Biochemist: The target is ribosome-binding factor A from Chloroflexota: MSKIRQERTAEQIQFILSELFLREVSDPRLIGITVTQVLIDRELQHANIYVNALGDEEREEEVMAGLASATGFLRGQIAQRLDLRSAPVVRFHWDPRLRYAEEVNDLLDSLEIPPATDDAPPADVVDAAGE

The starting antibody Fv, numbered sequentially along each chain, is: VH: QVQLQQSDAELVKPGASVKISCKASGYDFTNNLMHWVKQKPEQGLEWIGYIEFSNGNTKYNEKFKGKATLTADKSSSTAYMQLNSLTSEDSAVYFCKMEGPDYWGQGTTLTVSS VL: DIVMTQSQKFMSTSLGNRVSVTCKASQNIISPLAWFQQKPGQSPKTLIYSAKYRQSGVPDRFTGSGSGTDFTLTINNVQSEDLAEYFCQQDFSDPYTFGGGTKLEIK

Predicted complex (target, then binder):
Amino acid sequence: MSKIRQERTAEQIQFILSELFLREVSDPRLIGITVTQVLIDRELQHANIYVNALGDEEREEEVMAGLASATGFLRGQIAQRLDLRSAPVVRFHWDPRLRYAEEVNDLLDSLEIPPATDDAPPADVVDAAGE
Amino acid sequence: QVQLQQSDAELVKPGASVKISCKASGYDFTNNLMHWVKQKPEQGLEWIGYIEFSNGNTKYNEKFKGKATLTADKSSSTAYMQLNSLTSEDSAVYFCKMEGPDYWGQGTTLTVSS
Amino acid sequence: DIVMTQSQKFMSTSLGNRVSVTCKASQNIISPLAWFQQKPGQSPKTLIYSAKYRQSGVPDRFTGSGSGTDFTLTINNVQSEDLAEYFCQQDFSDPYTFGGGTKLEIK
């Protein structure tokens, strides 16, 4: 159950960030980047966001510096668009081959996690209705 | 540029409380996290917690729950850390640190003297 | 809690040499690891974020490498101003823990 909510939230964040990078971000270091995956922990406290500049792999350092500078703005947009009181802590990763995300998922599943408090999902009915 | 200016050094008695400030300038910090870090010469660095300016949301290292209380005033871009029930173990240098982008305050020395 | 271990507490080197400061995580943290420099009497300064990316204004003789559990800060062409203590910190999972530090002496 909590894994389904993790995946839905990650998909929402990926959509939001993709829209932001396409339409709203003006930092030239972030032009033409792709969000390849978003992974979030069970408590929805840490979001691992994977990016690439497809066709321009040599931009890694400039993209990562731009993302570091934009962290506050991006967190604010995530919180606003998901109607959250606060966004998760974000950590950006360069995705060299679009396969790195599976390794992160395995690691996140292995961490000790405090009990969820504010969004323990109700039964599957709520998620089915949310579509 | 971004600057984090912390309040002056404090000398206090055991059992008292102290409130350390960290004023941020040169950037819109509304959605940034402000972290607090404790440093003792022989024990290294410890993460205390963070606060988000926009909403006052906090996260604490379990070790510091009940010892530290983090607050912020977003209109003045100032974060605060209150330390309660002070003992000699609380004597340290305390830093604020902005996340994304990273900047460190100059540190505030706290001396708890019996 | 994730334990960060810097096994070398002290290192001594000469000007112009290359040194490597190591940091080991007690579990896989992928790459959210920062390196800090702290000169005597000063606040820490961020050198490296996410294991390998230099903070703005940091000389390119500082490089970070590694992922997973084993991380390295390499200082090429050591200068006199590199006399400092170097700390790692994981920021993958709270509490965001620090290594014990490595003091670099220059002779």
């Amino acid at each position: 159950m909590s894994k389904i909510r993790q995946e839905r939230t990650a998909e929402q964040i990926q959509f939001i960030l993709s829209e932001l990078f396409l339409r709203e971000v003006s930092d030239p270091r972030l032009i033409g980047i792709t969000v390849t995956q978003v992974l979030i922990d069970r408590e929805l406290q840490h979001a691992n966001i994977y990016v690439n500049a497809l066709g321009d792999e040599e931009r890694e350092e400039e993209v990562m510096a731009g993302l570091a500078s934009a962290t506050g703005f991006l967190r604010g947009q995530i919180a606003q668009r998901l109607d959250l009181r606060s966004a998760p802590v974000v950590r950006f990763h360069w995705d060299p081959r679009l396969r790195y995300a599976e390794e992160v998922n395995d690691l996140l599943d292995s961490l000790e996690i405090p009990p969820a408090t504010d969004d323990a999902p109700p039964a599957d009915v709520v998620d089915a209705a949310g579509e | 540029q971004v600057q984090l200016q912390q309040s002056d050094a404090e000398l206090v008695k055991p059992g008292a409380s102290v409130k350390i400030s960290c004023k941020a300038s040169g950037y819109d910090f509304t959605n940034n996290l402000m972290h607090w870090v404790k440093q003792k010469p022989e024990q290294g660095l410890e993460w205390i917690g963070y606060i988000e300016f926009s909403n006052g949301n906090t996260k604490y290292n379990e070790k510091f729950k009940g010892k530290a209380t983090l607050t912020a005033d977003k209109s003045s871009s100032t974060a605060y850390m209150q330390l309660n029930s002070l003992t000699s173990e609380d004597s340290a240098v305390y830093f604020c640190k902005m996340e994304g982008p990273d900047y460190w305050g100059q540190g505030t020395t706290l001396t708890v003297s019996s | 809690d994730i334990v960060m271990t810097q096994s070398q507490k002290f290192m001594s080197t000469s000007l112009g040499n290359r040194v490597s400061v190591t940091c080991k995580a007690s579990q896989n943290i992928i790459s959210p690891l920062a390196w800090f420099q702290q000169k005597p009497g000063q606040s820490p300064k961020t050198l490296i974020y996410s294991a390998k990316y230099r903070q703005s204004g940091v000389p390119d003789r500082f490089t970070g490498s590694g992922s997973g559990t084993d991380f390295t800060l390499t200082i090429n062409n050591v200068q006199s101003e590199d006399l400092a203590e170097y700390f790692c910190q994981q920021d993958f999972s709270d509490p965001y823990t620090f290594g014990g530090g490595t003091k670099l002496e220059i002779k």

Structural biologist: All structures and binding effects here are computed, not measured.

Biochemist: Heavy L33 in CDR-H1 packs against target R75. Does L33Q improve predicted binding?

Structural biologist: No, predicted binding is far worse. The model finds no convincing placement for the antibody. Leucine probably suits the hydrocarbon stretch of that arginine better than a polar amide does.

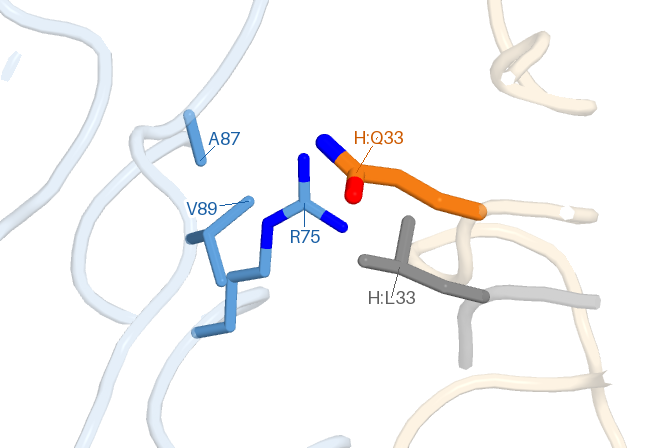
Heavy L33Q near target R75, A87 and V89, with the old side chain gray, the new one orange and target residues blue. Each close-up shows one of several predicted models, with close polar atoms joined by dashes; some don't hold up in repeat predictions, and the text doesn't count them.

Biochemist: Heavy Y50 in CDR-H2 rests on target V89. In the model, does Y50M tighten or loosen the complex?

Structural biologist: It loosens the modelled complex. Methionine still reaches V89, but a flexible chain may cover this strand residue less well than a flat ring.

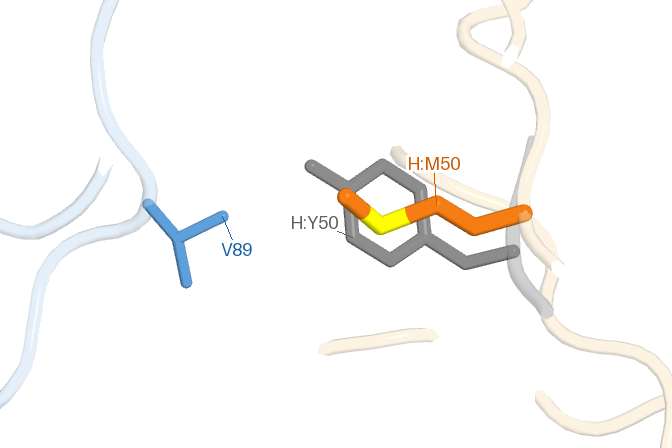
Heavy Y50M beside target V89.

Biochemist: Heavy P101 in CDR-H3 grazes target A68 and S69. Is binding expected to get worse or better with P101M?

Structural biologist: Far worse, most likely. No reliable binding arrangement emerges. Proline may hold this short loop in shape against the target helix.

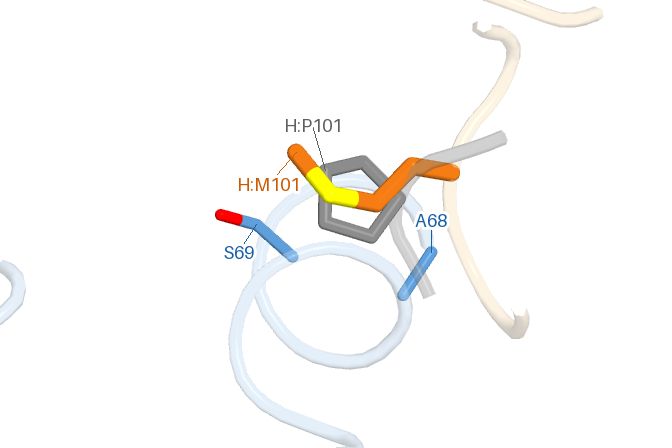
Heavy P101M near target A68 and S69.

Biochemist: Heavy Y27 in CDR-H1 hydrogen-bonds to the backbone of target S69, and light S93 in CDR-L3 brushes target H46. Do heavy Y27R and light S93R together improve predicted binding?

Structural biologist: Yes, predicted binding rises greatly, and this becomes the reference. R27 keeps the backbone bond and R93 still only brushes H46. The contacts don't explain the gain, and this round cannot separate the two mutations.

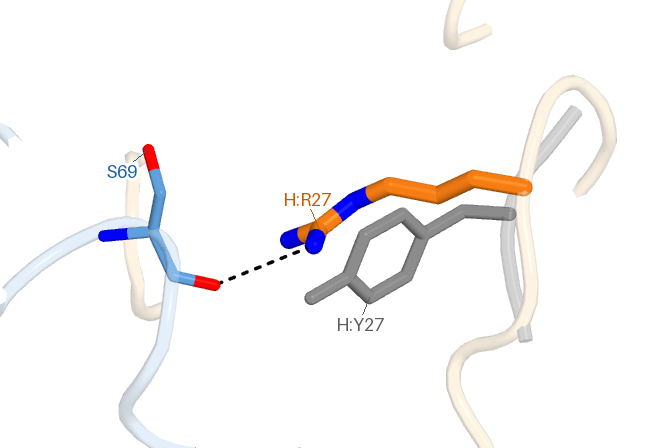
Heavy Y27R beside target S69.

Biochemist: In this reference, heavy P101 packs against target S69. Does P101N tighten or loosen the modelled complex?

Structural biologist: It loosens it in the model. Asparagine only skims A68 and S69. Like methionine, it lacks the ring that probably steadies the loop.

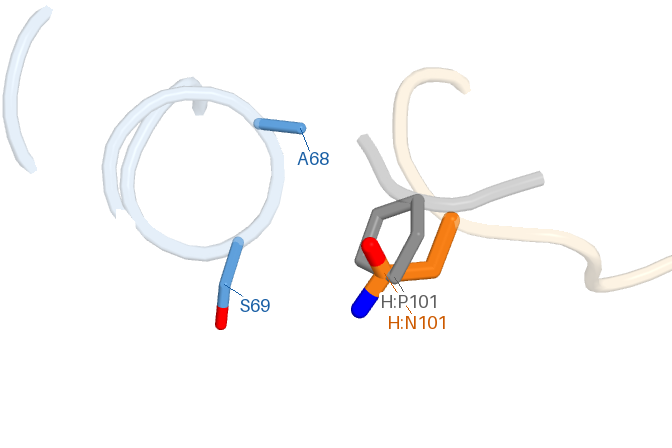
Heavy P101N near target A68 and S69.

Biochemist: Light D94 in CDR-L3 has marginal contact with target H46. Is predicted binding worse or better with D94L?

Structural biologist: Most likely neither, so the reference stays. Leucine packs against target Q45, and light Y96 gains contacts with target H46 and R91. Meanwhile heavy L33 shifts from target R75 to V89, and heavy R27 loses its bond to S69. The gains and losses may cancel.

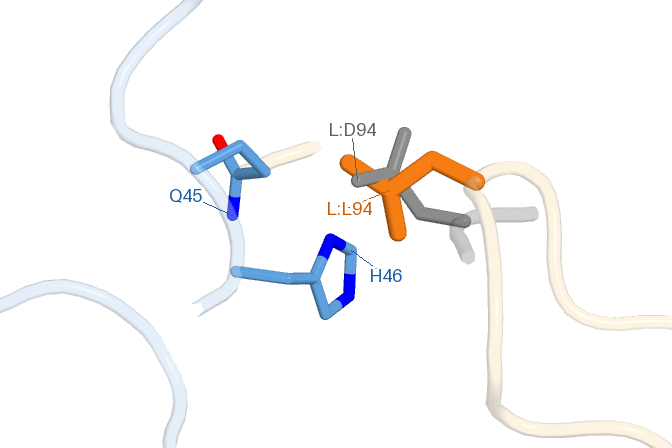
Light D94L near target Q45 and H46.

Biochemist: Heavy N31 in CDR-H1 lies against target G72 and G76, and its backbone hydrogen-bonds to target R75. Does N31S improve predicted binding?

Structural biologist: No, it is predicted to bind worse. Serine keeps G72 and the backbone bond but loses G76. Light Y96 gains packing on target H46, while heavy R27 loses its S69 bond. The glycines leave an open patch on the helix that serine seems too short to cover.

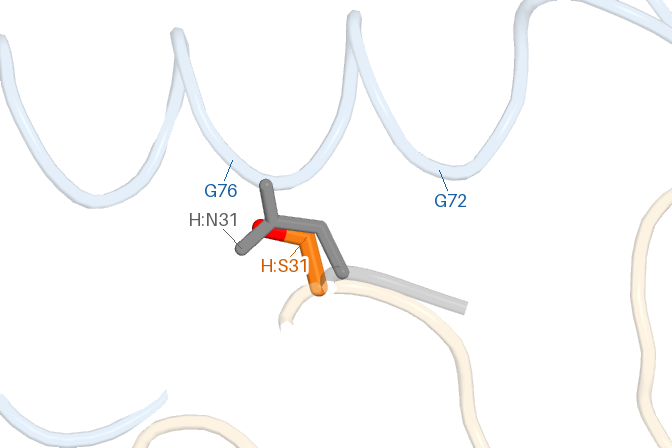
Heavy N31S against target G72 and G76.

Biochemist: Heavy K59 in CDR-H2 now only just reaches target Q45. Does K59P tighten or loosen the modelled complex?

Structural biologist: It loosens it greatly, and the model cannot place the antibody with confidence. So little contact is at stake that I suspect proline distorts the backbone supporting CDR-H2.

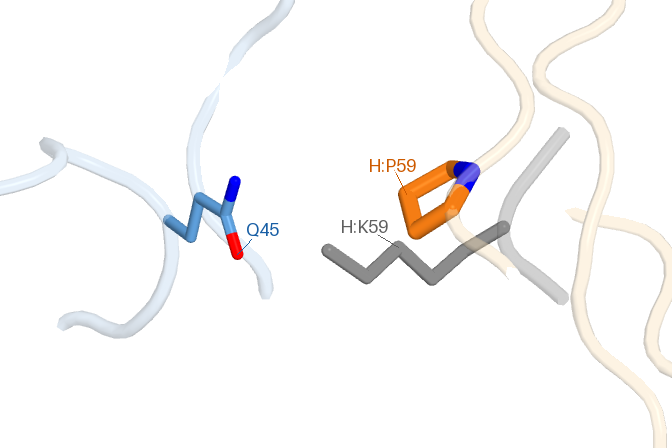
Heavy K59P near target Q45.

Biochemist: Light Y49, a framework residue, packs against target M64 and hydrogen-bonds to the backbone of target A65. Should we expect worse or better binding with Y49G?

Structural biologist: Far worse, the model suggests. Glycine makes no lasting contact, and heavy R27 loses its S69 bond too. Removing the ring and hydroxyl probably leaves a gap against the helix.

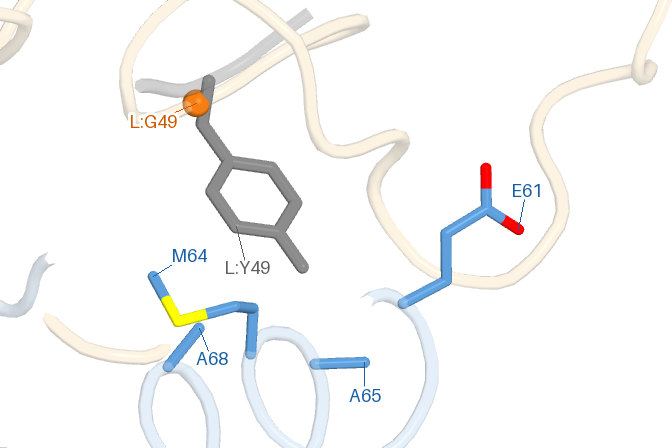
Light Y49G facing target E61, M64, A65 and A68.

Biochemist: Heavy G100 in CDR-H3 sits just within reach of target A68, S69 and T71. Does G100Y improve predicted binding?

Structural biologist: No, predicted binding falls sharply, with no trustworthy docked structure. There may be no room for a ring, or the loop may need glycine's backbone freedom.

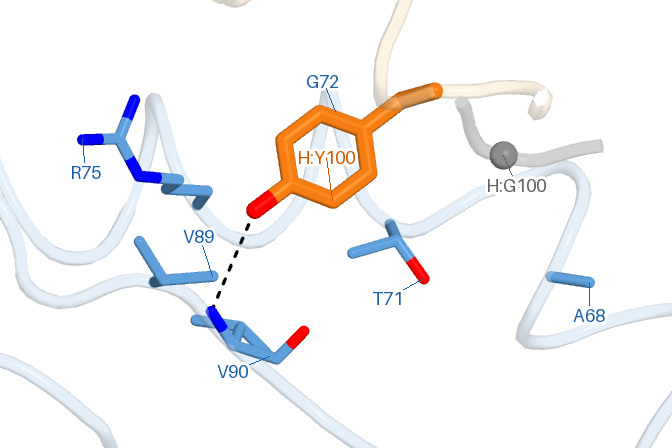
Heavy G100Y among target A68, T71, G72, R75, V89 and V90.

Biochemist: Light R93 and D94 both skim target H46. In the model, do R93S and D94L together tighten or loosen the complex?

Structural biologist: Neither; the modelled complex is about as tight, and the reference stays. S93 still skims H46, while light L94 and heavy Y50 and K59 engage target Q45. Heavy L33 again trades R75 for V89, and R27 loses its bond.

Since D94L alone is also neutral, restoring serine appears to cost little. That points to heavy Y27R as the source of the earlier gain, though probably not through its S69 bond.

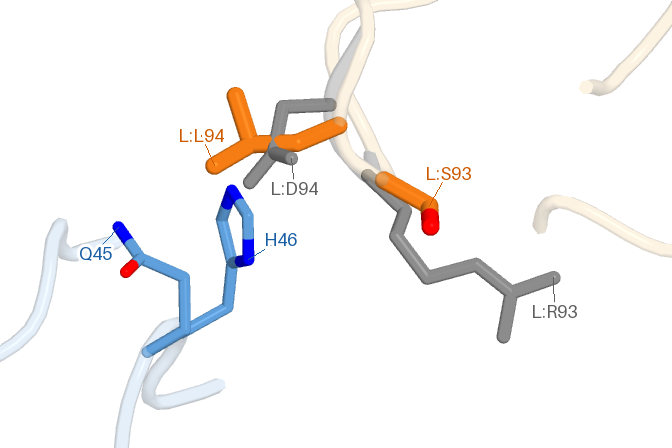
Light R93S and D94L near target Q45 and H46.

Biochemist: Light P32 in CDR-L1 packs against target R91 and H93. Is binding predicted to get worse or better with P32E?

Structural biologist: Worse, most likely. Glutamate keeps that packing and adds a salt bridge to R91 and a hydrogen bond to H93. However, light S31 loses its own bond to H93, and heavy L33 leaves target R75. Light D91 and heavy E99 pair with R91 in the starting design, so another acid may crowd the site with negative charge.

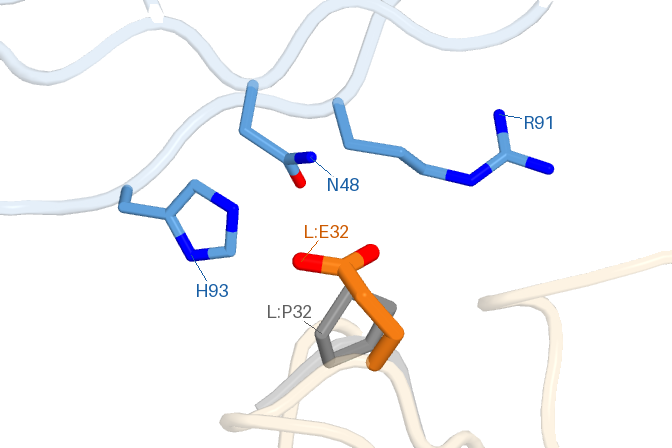
Light P32E near target N48, R91 and H93.

Biochemist: Light R93 makes only glancing contact with target H46. Does R93T improve predicted binding?

Structural biologist: Yes, predicted binding goes up, making this the new reference. Threonine's contact with H46 is just as faint, while heavy N57 now packs against target S86. Its branched side chain might settle CDR-L3, but the local contacts offer no explanation.

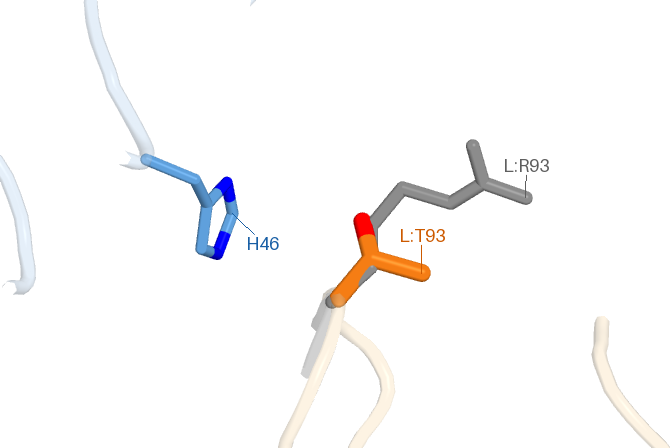
Light R93T near target H46.

Biochemist: Heavy L33 rests against target R75 in this reference. Does L33V tighten or loosen the modelled complex?

Structural biologist: It loosens it greatly, leaving no dependable predicted arrangement. Valine is hydrophobic but shorter, and branches nearer the backbone. Taken with glutamine, this suggests the site needs both leucine's shape and its nonpolar character.

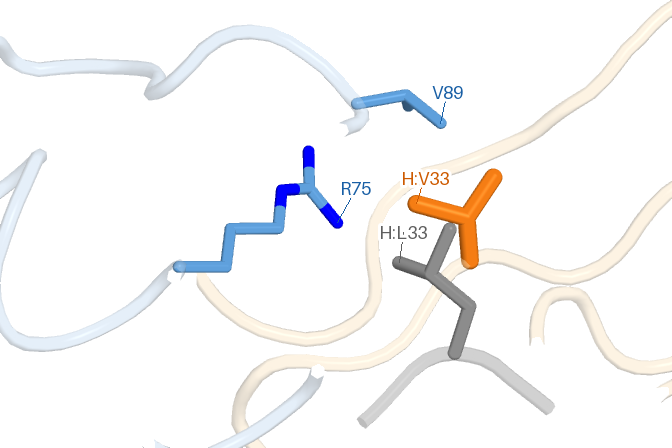
Heavy L33V near target R75 and V89.

Biochemist: Light P32 still lies against target R91 and H93. Is binding expected to get worse or better with P32N?

Structural biologist: Better, most likely, and the mutation is kept. Asparagine hydrogen-bonds to target N48 and H93 and still packs against R91. Shorter than glutamate and uncharged, it seems to satisfy these polar strand residues without displacing light S31.

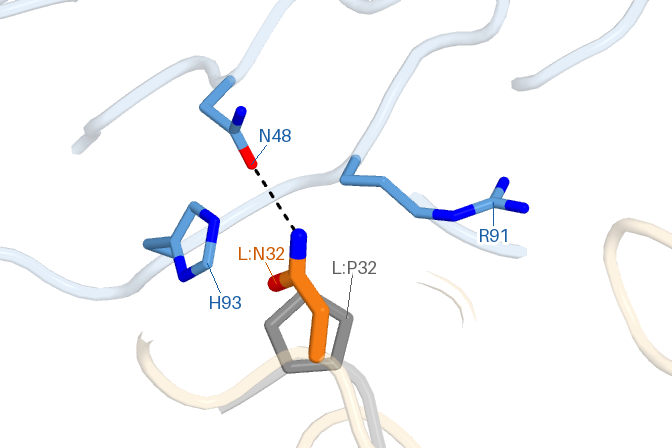
Light P32N near target N48, R91 and H93.

Biochemist: Which design is best overall?

Structural biologist: The one carrying heavy Y27R with light P32N and S93T. It has a confidently modelled interface and is predicted to bind far better than the starting design: VH: QVQLQQSDAELVKPGASVKISCKASGRDFTNNLMHWVKQKPEQGLEWIGYIEFSNGNTKYNEKFKGKATLTADKSSSTAYMQLNSLTSEDSAVYFCKMEGPDYWGQGTTLTVSS VL: DIVMTQSQKFMSTSLGNRVSVTCKASQNIISNLAWFQQKPGQSPKTLIYSAKYRQSGVPDRFTGSGSGTDFTLTINNVQSEDLAEYFCQQDFTDPYTFGGGTKLEIK

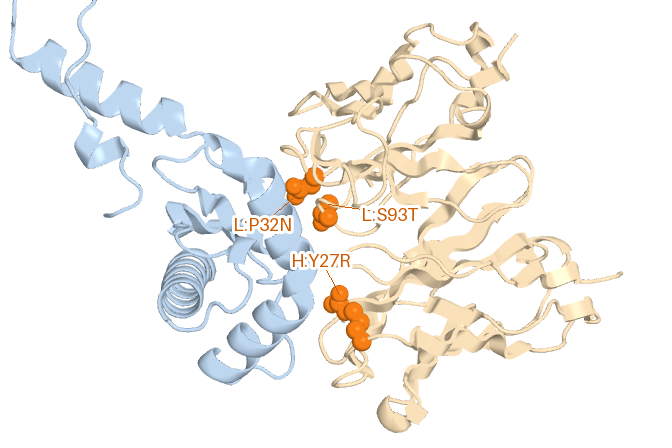
The whole final complex, with the target pale blue, the binder pale orange and side chains that differ from the start as orange spheres.

Biochemist: What does this target want from a binder?

Structural biologist: Along the target's helices, the predictions favor tyrosine at light 49 against M64 and A68, asparagine at heavy 31 over G72 and G76, and leucine at heavy 33 on R75. On its strands, they favor an aromatic ring at heavy 50 on V89 and a neutral amide at light 32 between N48 and H93. Threonine at light 93 and probably arginine at heavy 27 also help, for unclear reasons.

Charge pairs complete the modelled interface, though no round tests them directly: heavy E52 with target R75, heavy E99 and light D91 with target R91, and light K52 and R54 with target E60 and E61.

The predictions argue against shrinking the packing side chains, replacing heavy G100 or P101, putting proline at heavy 59, or adding an acid at light 32, even one that forms a salt bridge.